The starting design is an 89-residue minibinder that rests its second and fourth helices against a flavodoxin domain-containing protein from Eubacterium. All structures and binding effects here are computed, and experiments might show otherwise.

Target: MRILAIYSSKNGTSQFCVEKIKEQLGDALVLCDLNQDPVDLSGYDGYLIGGSIRMGQYPRKLKKLLKKQRDQIRTKPLVFFVNCGFPENMRDYIKGNIPVELAEHASECYCFGGRLDLAILTGTDRMVATAVTRQSNGSGRPAVALKMDQIEACAQKLKAWVEGEGE

Starting binder: GGFSFLQYPEPRKAYRRLRAAARSGKGDRKPLSAQMLKDLRILAAAYLAGMKKDPKQAEKELEELLKHLSPAQRKRFFEMLFEYRFSQQ

The predicted pose of the binder on its target:
Amino acid sequence: MRILAIYSSKNGTSQFCVEKIKEQLGDALVLCDLNQDPVDLSGYDGYLIGGSIRMGQYPRKLKKLLKKQRDQIRTKPLVFFVNCGFPENMRDYIKGNIPVELAEHASECYCFGGRLDLAILTGTDRMVATAVTRQSNGSGRPAVALKMDQIEACAQKLKAWVEGEGE
Amino acid sequence: GGFSFLQYPEPRKAYRRLRAAARSGKGDRKPLSAQMLKDLRILAAAYLAGMKKDPKQAEKELEELLKHLSPAQRKRFFEMLFEYRFSQQ
């Protein structure tokens, strides 16, 4: 069984996540960076699709893929992932970025969180981070770390597909 | 003088819709509607463009328009600014 991981991000976070999953899946998981290569959906038995959120949106190429290729994507086992700073917004991210027929078809949409080191922020970046913290009214700081439990859960889901143990 | 991010029709219309929703009590409805999320994104992008052109004017306009948004609208607006800045790290 061969699974295609299709991802797009500018900062390497989504790539880091899919590489961690590939460490567990080996050759069963084929990686496709949508920013580097055209995607070919043929010859795969399942899909892992995701990327980083920017102002509530997946990258444009990813949204375009989901819209144009939804009929083919929905024919196979499917999971999504999201890299984001606000896990509580997952319902909004899904509704705003994933065609409803794909969201209903998918087995899961995982929140992988993100990577942010506040110590390296300067100028306006630090000011925006501070403003977001204040506007959250004690809900705490935005998520700044990967959710490794979610990445692991995703890997186990895909392993189950490869081993024929589940959907 | 200076640059005003609300001089353009698209951000201005987005702001007007957001303010109307806030006045009618719909601005804090969860989940936020797809139109509201689109309007917040338009406004956030316009503000970021304004900050590049005339930061002092952009901050002044932002302070004024935030007075007319609901708490949920304001929270999501700043989250979108965060998502923009930190997705590039």

Binder helix 4 supplies most of the contacts, spanning the target's loops around M55, F86 and L116 and its helical stretch from T124 to Q135. Helix 2 leans on target M55, Q57 and D92. Each mutant is built on the running best, initially this design, and compared with it.

Problem: Binder A44, in helix 2, grazes target M55. What does A44D do?

Solution: The mutant comes out behind in the prediction, with no reliable pose. A charge is probably unwelcome beside the nonpolar methionine.

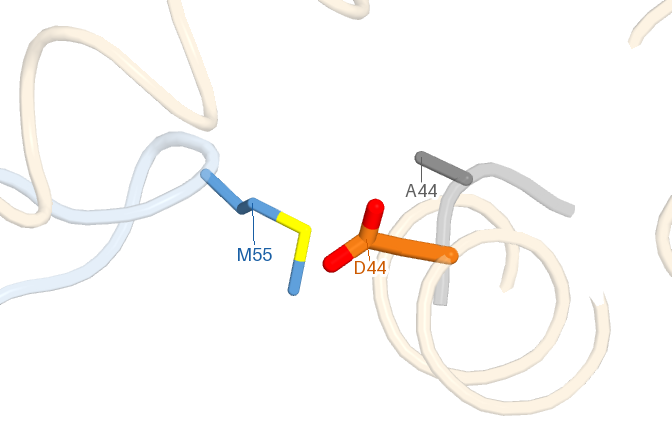
A44D laid onto the earlier pose near target M55, with the old side chain gray, the new one orange and target residues blue. Here and below, any dashes link polar atoms that lie close in one sampled model; the text follows the consensus of the predictions, so the two can differ.

Problem: Binder L81, in helix 4, brushes target V128. How does L81I fare?

Solution: The prediction is essentially unchanged. I81 settles against V128 and binder Q89 reaches target I120, but these contacts bring no clear advantage, so L81 stays.

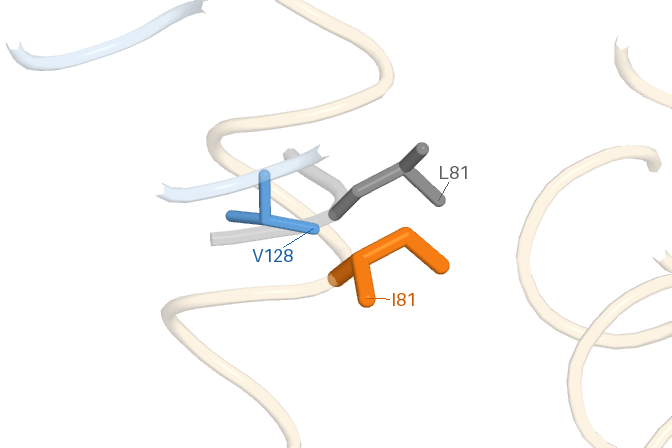
L81I beside target V128.

Problem: Binder R76, in helix 4, lightly touches target G56, N89 and Y93. What follows from R76I?

Solution: The swap is predicted to destabilize the complex, and the binder's placement becomes uncertain. A branched, nonpolar side chain may suit this polar patch poorly.

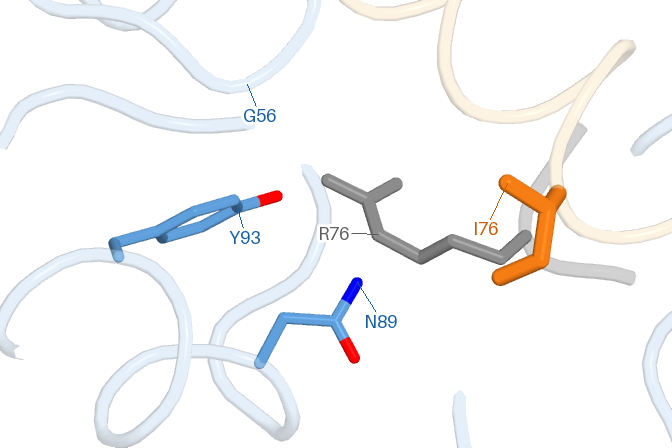
R76I near target G56, N89 and Y93.

Problem: Binder R74, also in helix 4, skims target Q135. Does R74T matter?

Solution: The two designs come out about level, and R74 stays. Threonine skims Q135 too, suggesting a peripheral position.

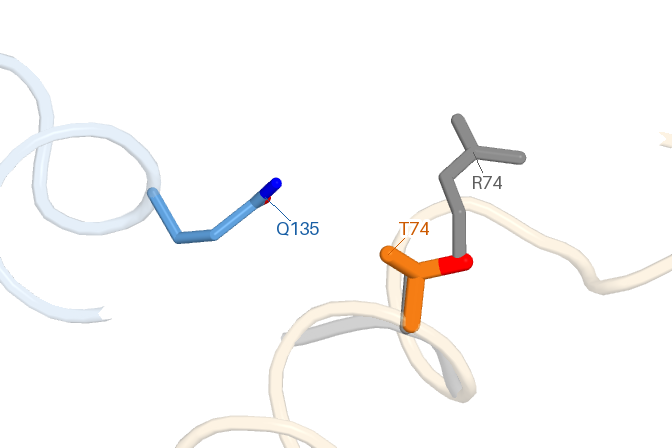
R74T beside target Q135.

Problem: Q89, the binder's last residue, rests on target L116. What happens with Q89A?

Solution: The prediction hardly moves, and the swap is dropped. Alanine only grazes target N11 and L116, while binder A45 meets target M55. The glutamine seems dispensable.

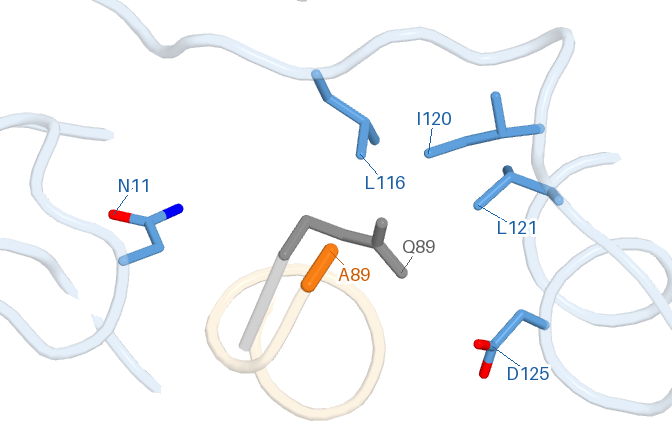
Q89A near target N11 and L116.

Problem: Binder F82, in helix 4, lies among target F86, L116, A129, V132 and P142. How does F82I compare?

Solution: It comes out ahead in the prediction and becomes the running best. I82 contacts target F86, A131 and V132. Elsewhere, binder L48 meets target M127, and target R134 gains a salt bridge with binder E63 and packing from binder F78. The smaller hydrophobic side chain may let the binder settle closer to the target helix.

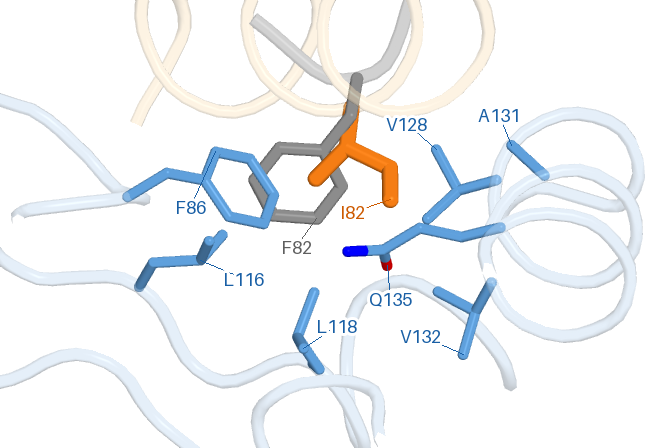
F82I among target F86, A131 and V132.

Problem: Binder Y84, in helix 4, lies against target R54 and M55. What does Y84P do?

Solution: The swap is predicted to destabilize the complex severely, and no trustworthy pose emerges. Proline removes the aromatic ring and lacks a backbone hydrogen-bond donor, so it probably disrupts the helix too.

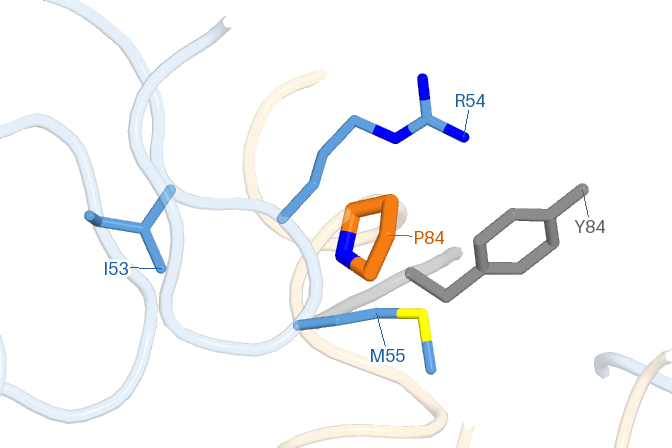
Y84P beside target R54 and M55.

Problem: Binder E83, in helix 4, hydrogen-bonds to target Y93 and the backbone of target M55 and G56. What if E83K reverses its charge?

Solution: The mutant falls far behind in the prediction and cannot be placed with confidence. Lysine cannot accept hydrogen bonds as a carboxylate does, and target R54 may repel it.

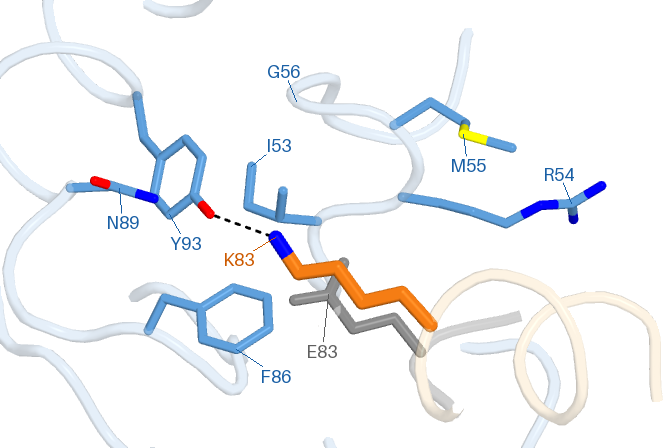
E83K among target R54, M55, G56 and Y93.

Problem: Binder E59, in helix 3, just reaches target R134. How does E59Y fare?

Solution: It comes out behind in the prediction. Y59 lies on target M127, which loses binder L48 and L81, and binder F78 leaves target R134 for V132. Despite other new contacts, tyrosine may displace more useful packing.

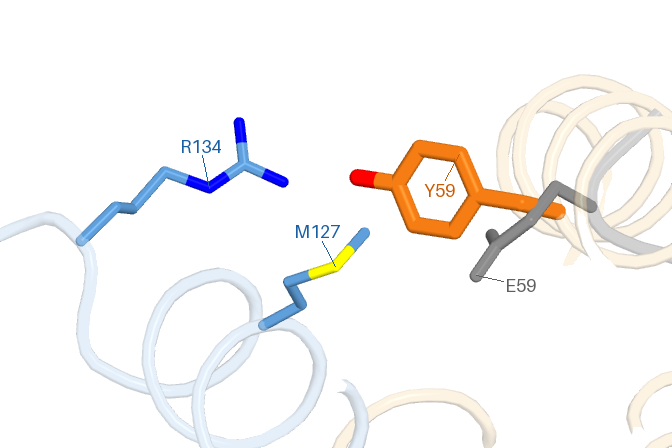
E59Y near target M127 and R134.

Problem: Binder A34, in helix 2, has no consistent contact with the target. What follows from A34M?

Solution: The swap is predicted to stabilize the complex and joins F82I in the running best. M34 reaches target D92 and K95, although binder L48 loses target M55 and M127, and binder E63 loses its salt bridge. Methionine's length probably extends the interface along the carbon portions of those charged side chains.

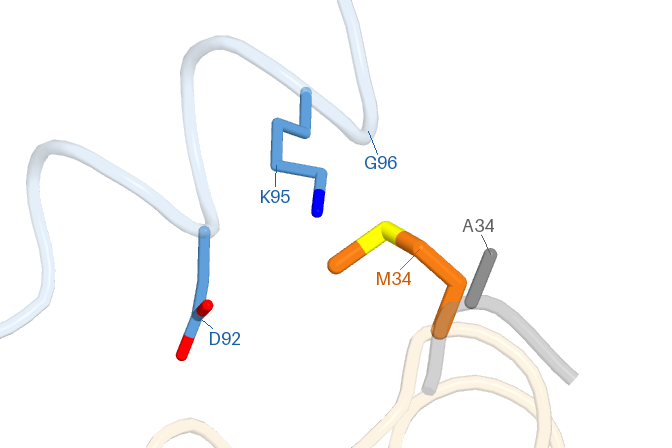
A34M near target D92 and K95.

Problem: Binder E83 still hydrogen-bonds to target M55, G56 and Y93. What happens when E83D shortens it by one carbon?

Solution: The prediction puts this mutant far behind. D83 keeps the Y93 bond and finds the backbone of target G85, but loses M55 and G56. Binder R76 gains a salt bridge with target D92. Negative charge alone seems insufficient without glutamate's reach.

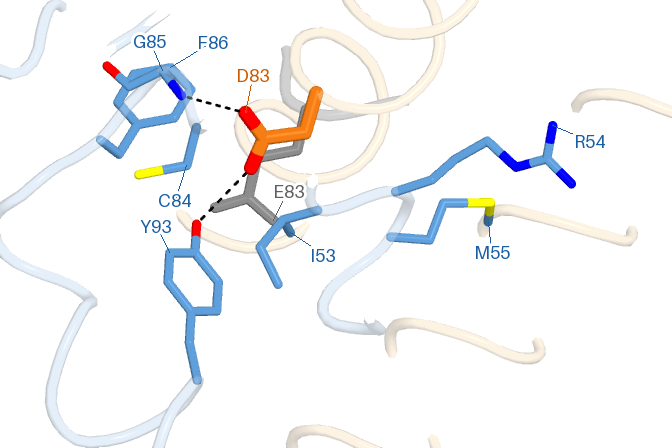
E83D among target M55, G85 and Y93.

Problem: In helix 4, binder I82 touches target F86, A131 and V132, while the binder's own F86 sits among target N83, C84, G114, L116 and V144. What do I82R and F86M do together?

Solution: The pair is predicted to destabilize the complex greatly. R82 retains only target F86, and M86 lies against target C84, G85 and G114. A charge in a hydrophobic patch is a plausible cause, though neither swap is tested alone.

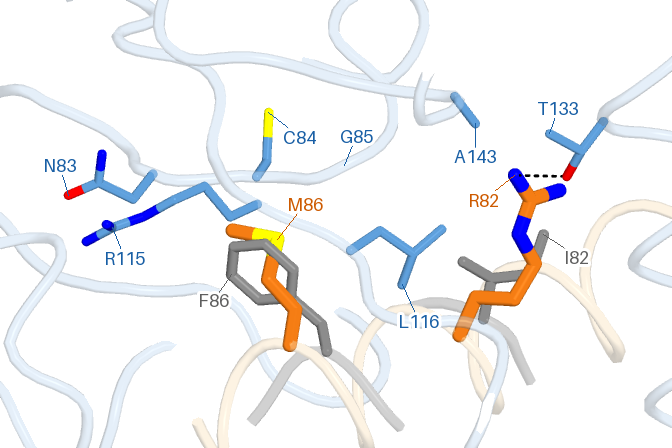
I82R and F86M with target C84, G85 and L116.

Problem: Binder F86 occupies that same loop pocket, its backbone hydrogen-bonded to target N11. How does F86Y compare?

Solution: The prediction is roughly a tie, so phenylalanine stays. Y86 keeps the N11 bond and adds one to the backbone of target R115. The cost of stripping water from the hydroxyl may cancel that gain.

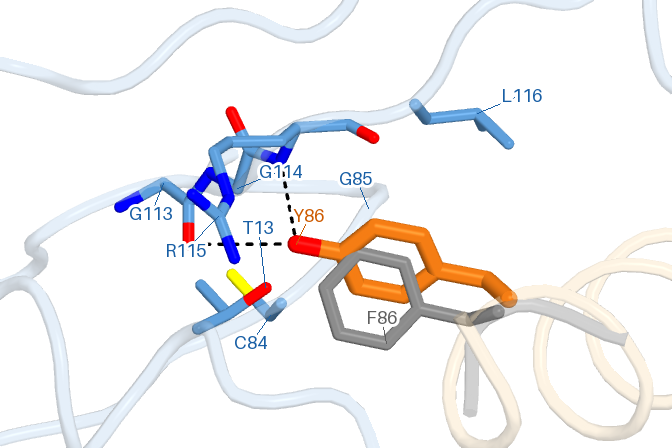
F86Y among target C84, G114, R115 and L116.

Problem: Binder R85, in helix 4, touches target L121 and T124 and forms a salt bridge with target D125. Its neighbor F86 contacts the loops around target C84 and L116. What comes of R85L with F86M?

Solution: This mutant comes out far ahead in the prediction and becomes the running best. L85 nestles against target L121, D125, V128 and A129. M86 contacts target C84, G85, G114, L116 and V144, keeping the N11 bond. Binder L48 gains target M55 and V128, and binder M51 gains target M127, while binder K75 loses its salt bridge with target E88. Hydrophobic packing plausibly outweighs the lost charge pairs, but neither swap can be credited alone.

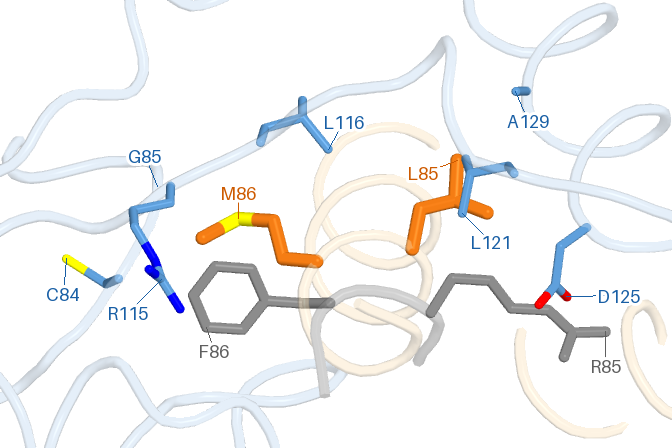
R85L and F86M with target C84, L116, L121 and D125.

Problem: Binder E83 retains its hydrogen bonds and lies against target I53, R54, M55, F86 and Y93. What does E83L do?

Solution: A large destabilization is predicted. L83 holds only target F86, and helix 2 loses contacts with target M55, D92 and K95. Leucine's side chain cannot hydrogen-bond, which probably loosens this side of the interface.

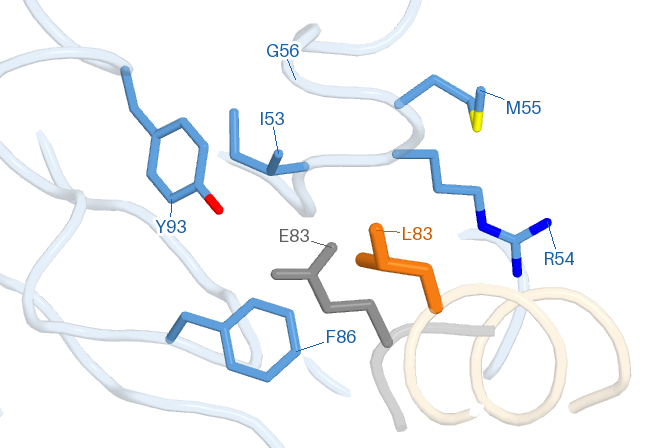
E83L among target M55, G56, F86 and Y93.

The best design overall carries A34M, F82I, R85L and F86M. It comes out far ahead of the start in the prediction, with a confidently modelled interface.

Final binder: GGFSFLQYPEPRKAYRRLRAAARSGKGDRKPLSMQMLKDLRILAAAYLAGMKKDPKQAEKELEELLKHLSPAQRKRFFEMLIEYLMSQQ

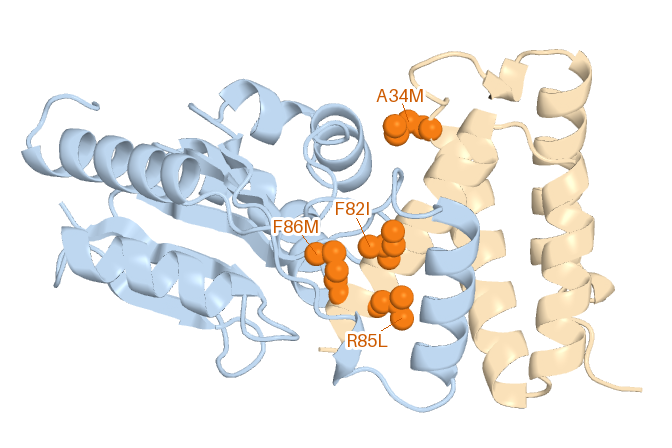
The final complex, with the target pale blue, the binder pale orange and side chains that differ from the start as orange spheres.

The predictions favor a precise polar anchor flanked by hydrophobic packing. The anchor is glutamate at binder position 83, reaching target Y93 and the M55–G56 backbone. Around it, they favor isoleucine at 82 against target F86 and V132, and leucine at 85 paired with methionine at 86, facing the target's V128 helix and C84 pocket respectively. In binder helix 2, methionine at 34 extends the interface to target D92 and K95.

On the binder, the predictions argue against lysine, aspartate or leucine at 83, proline at 84, aspartate at 44, isoleucine at 76, tyrosine at 59 and, less certainly, arginine at 82.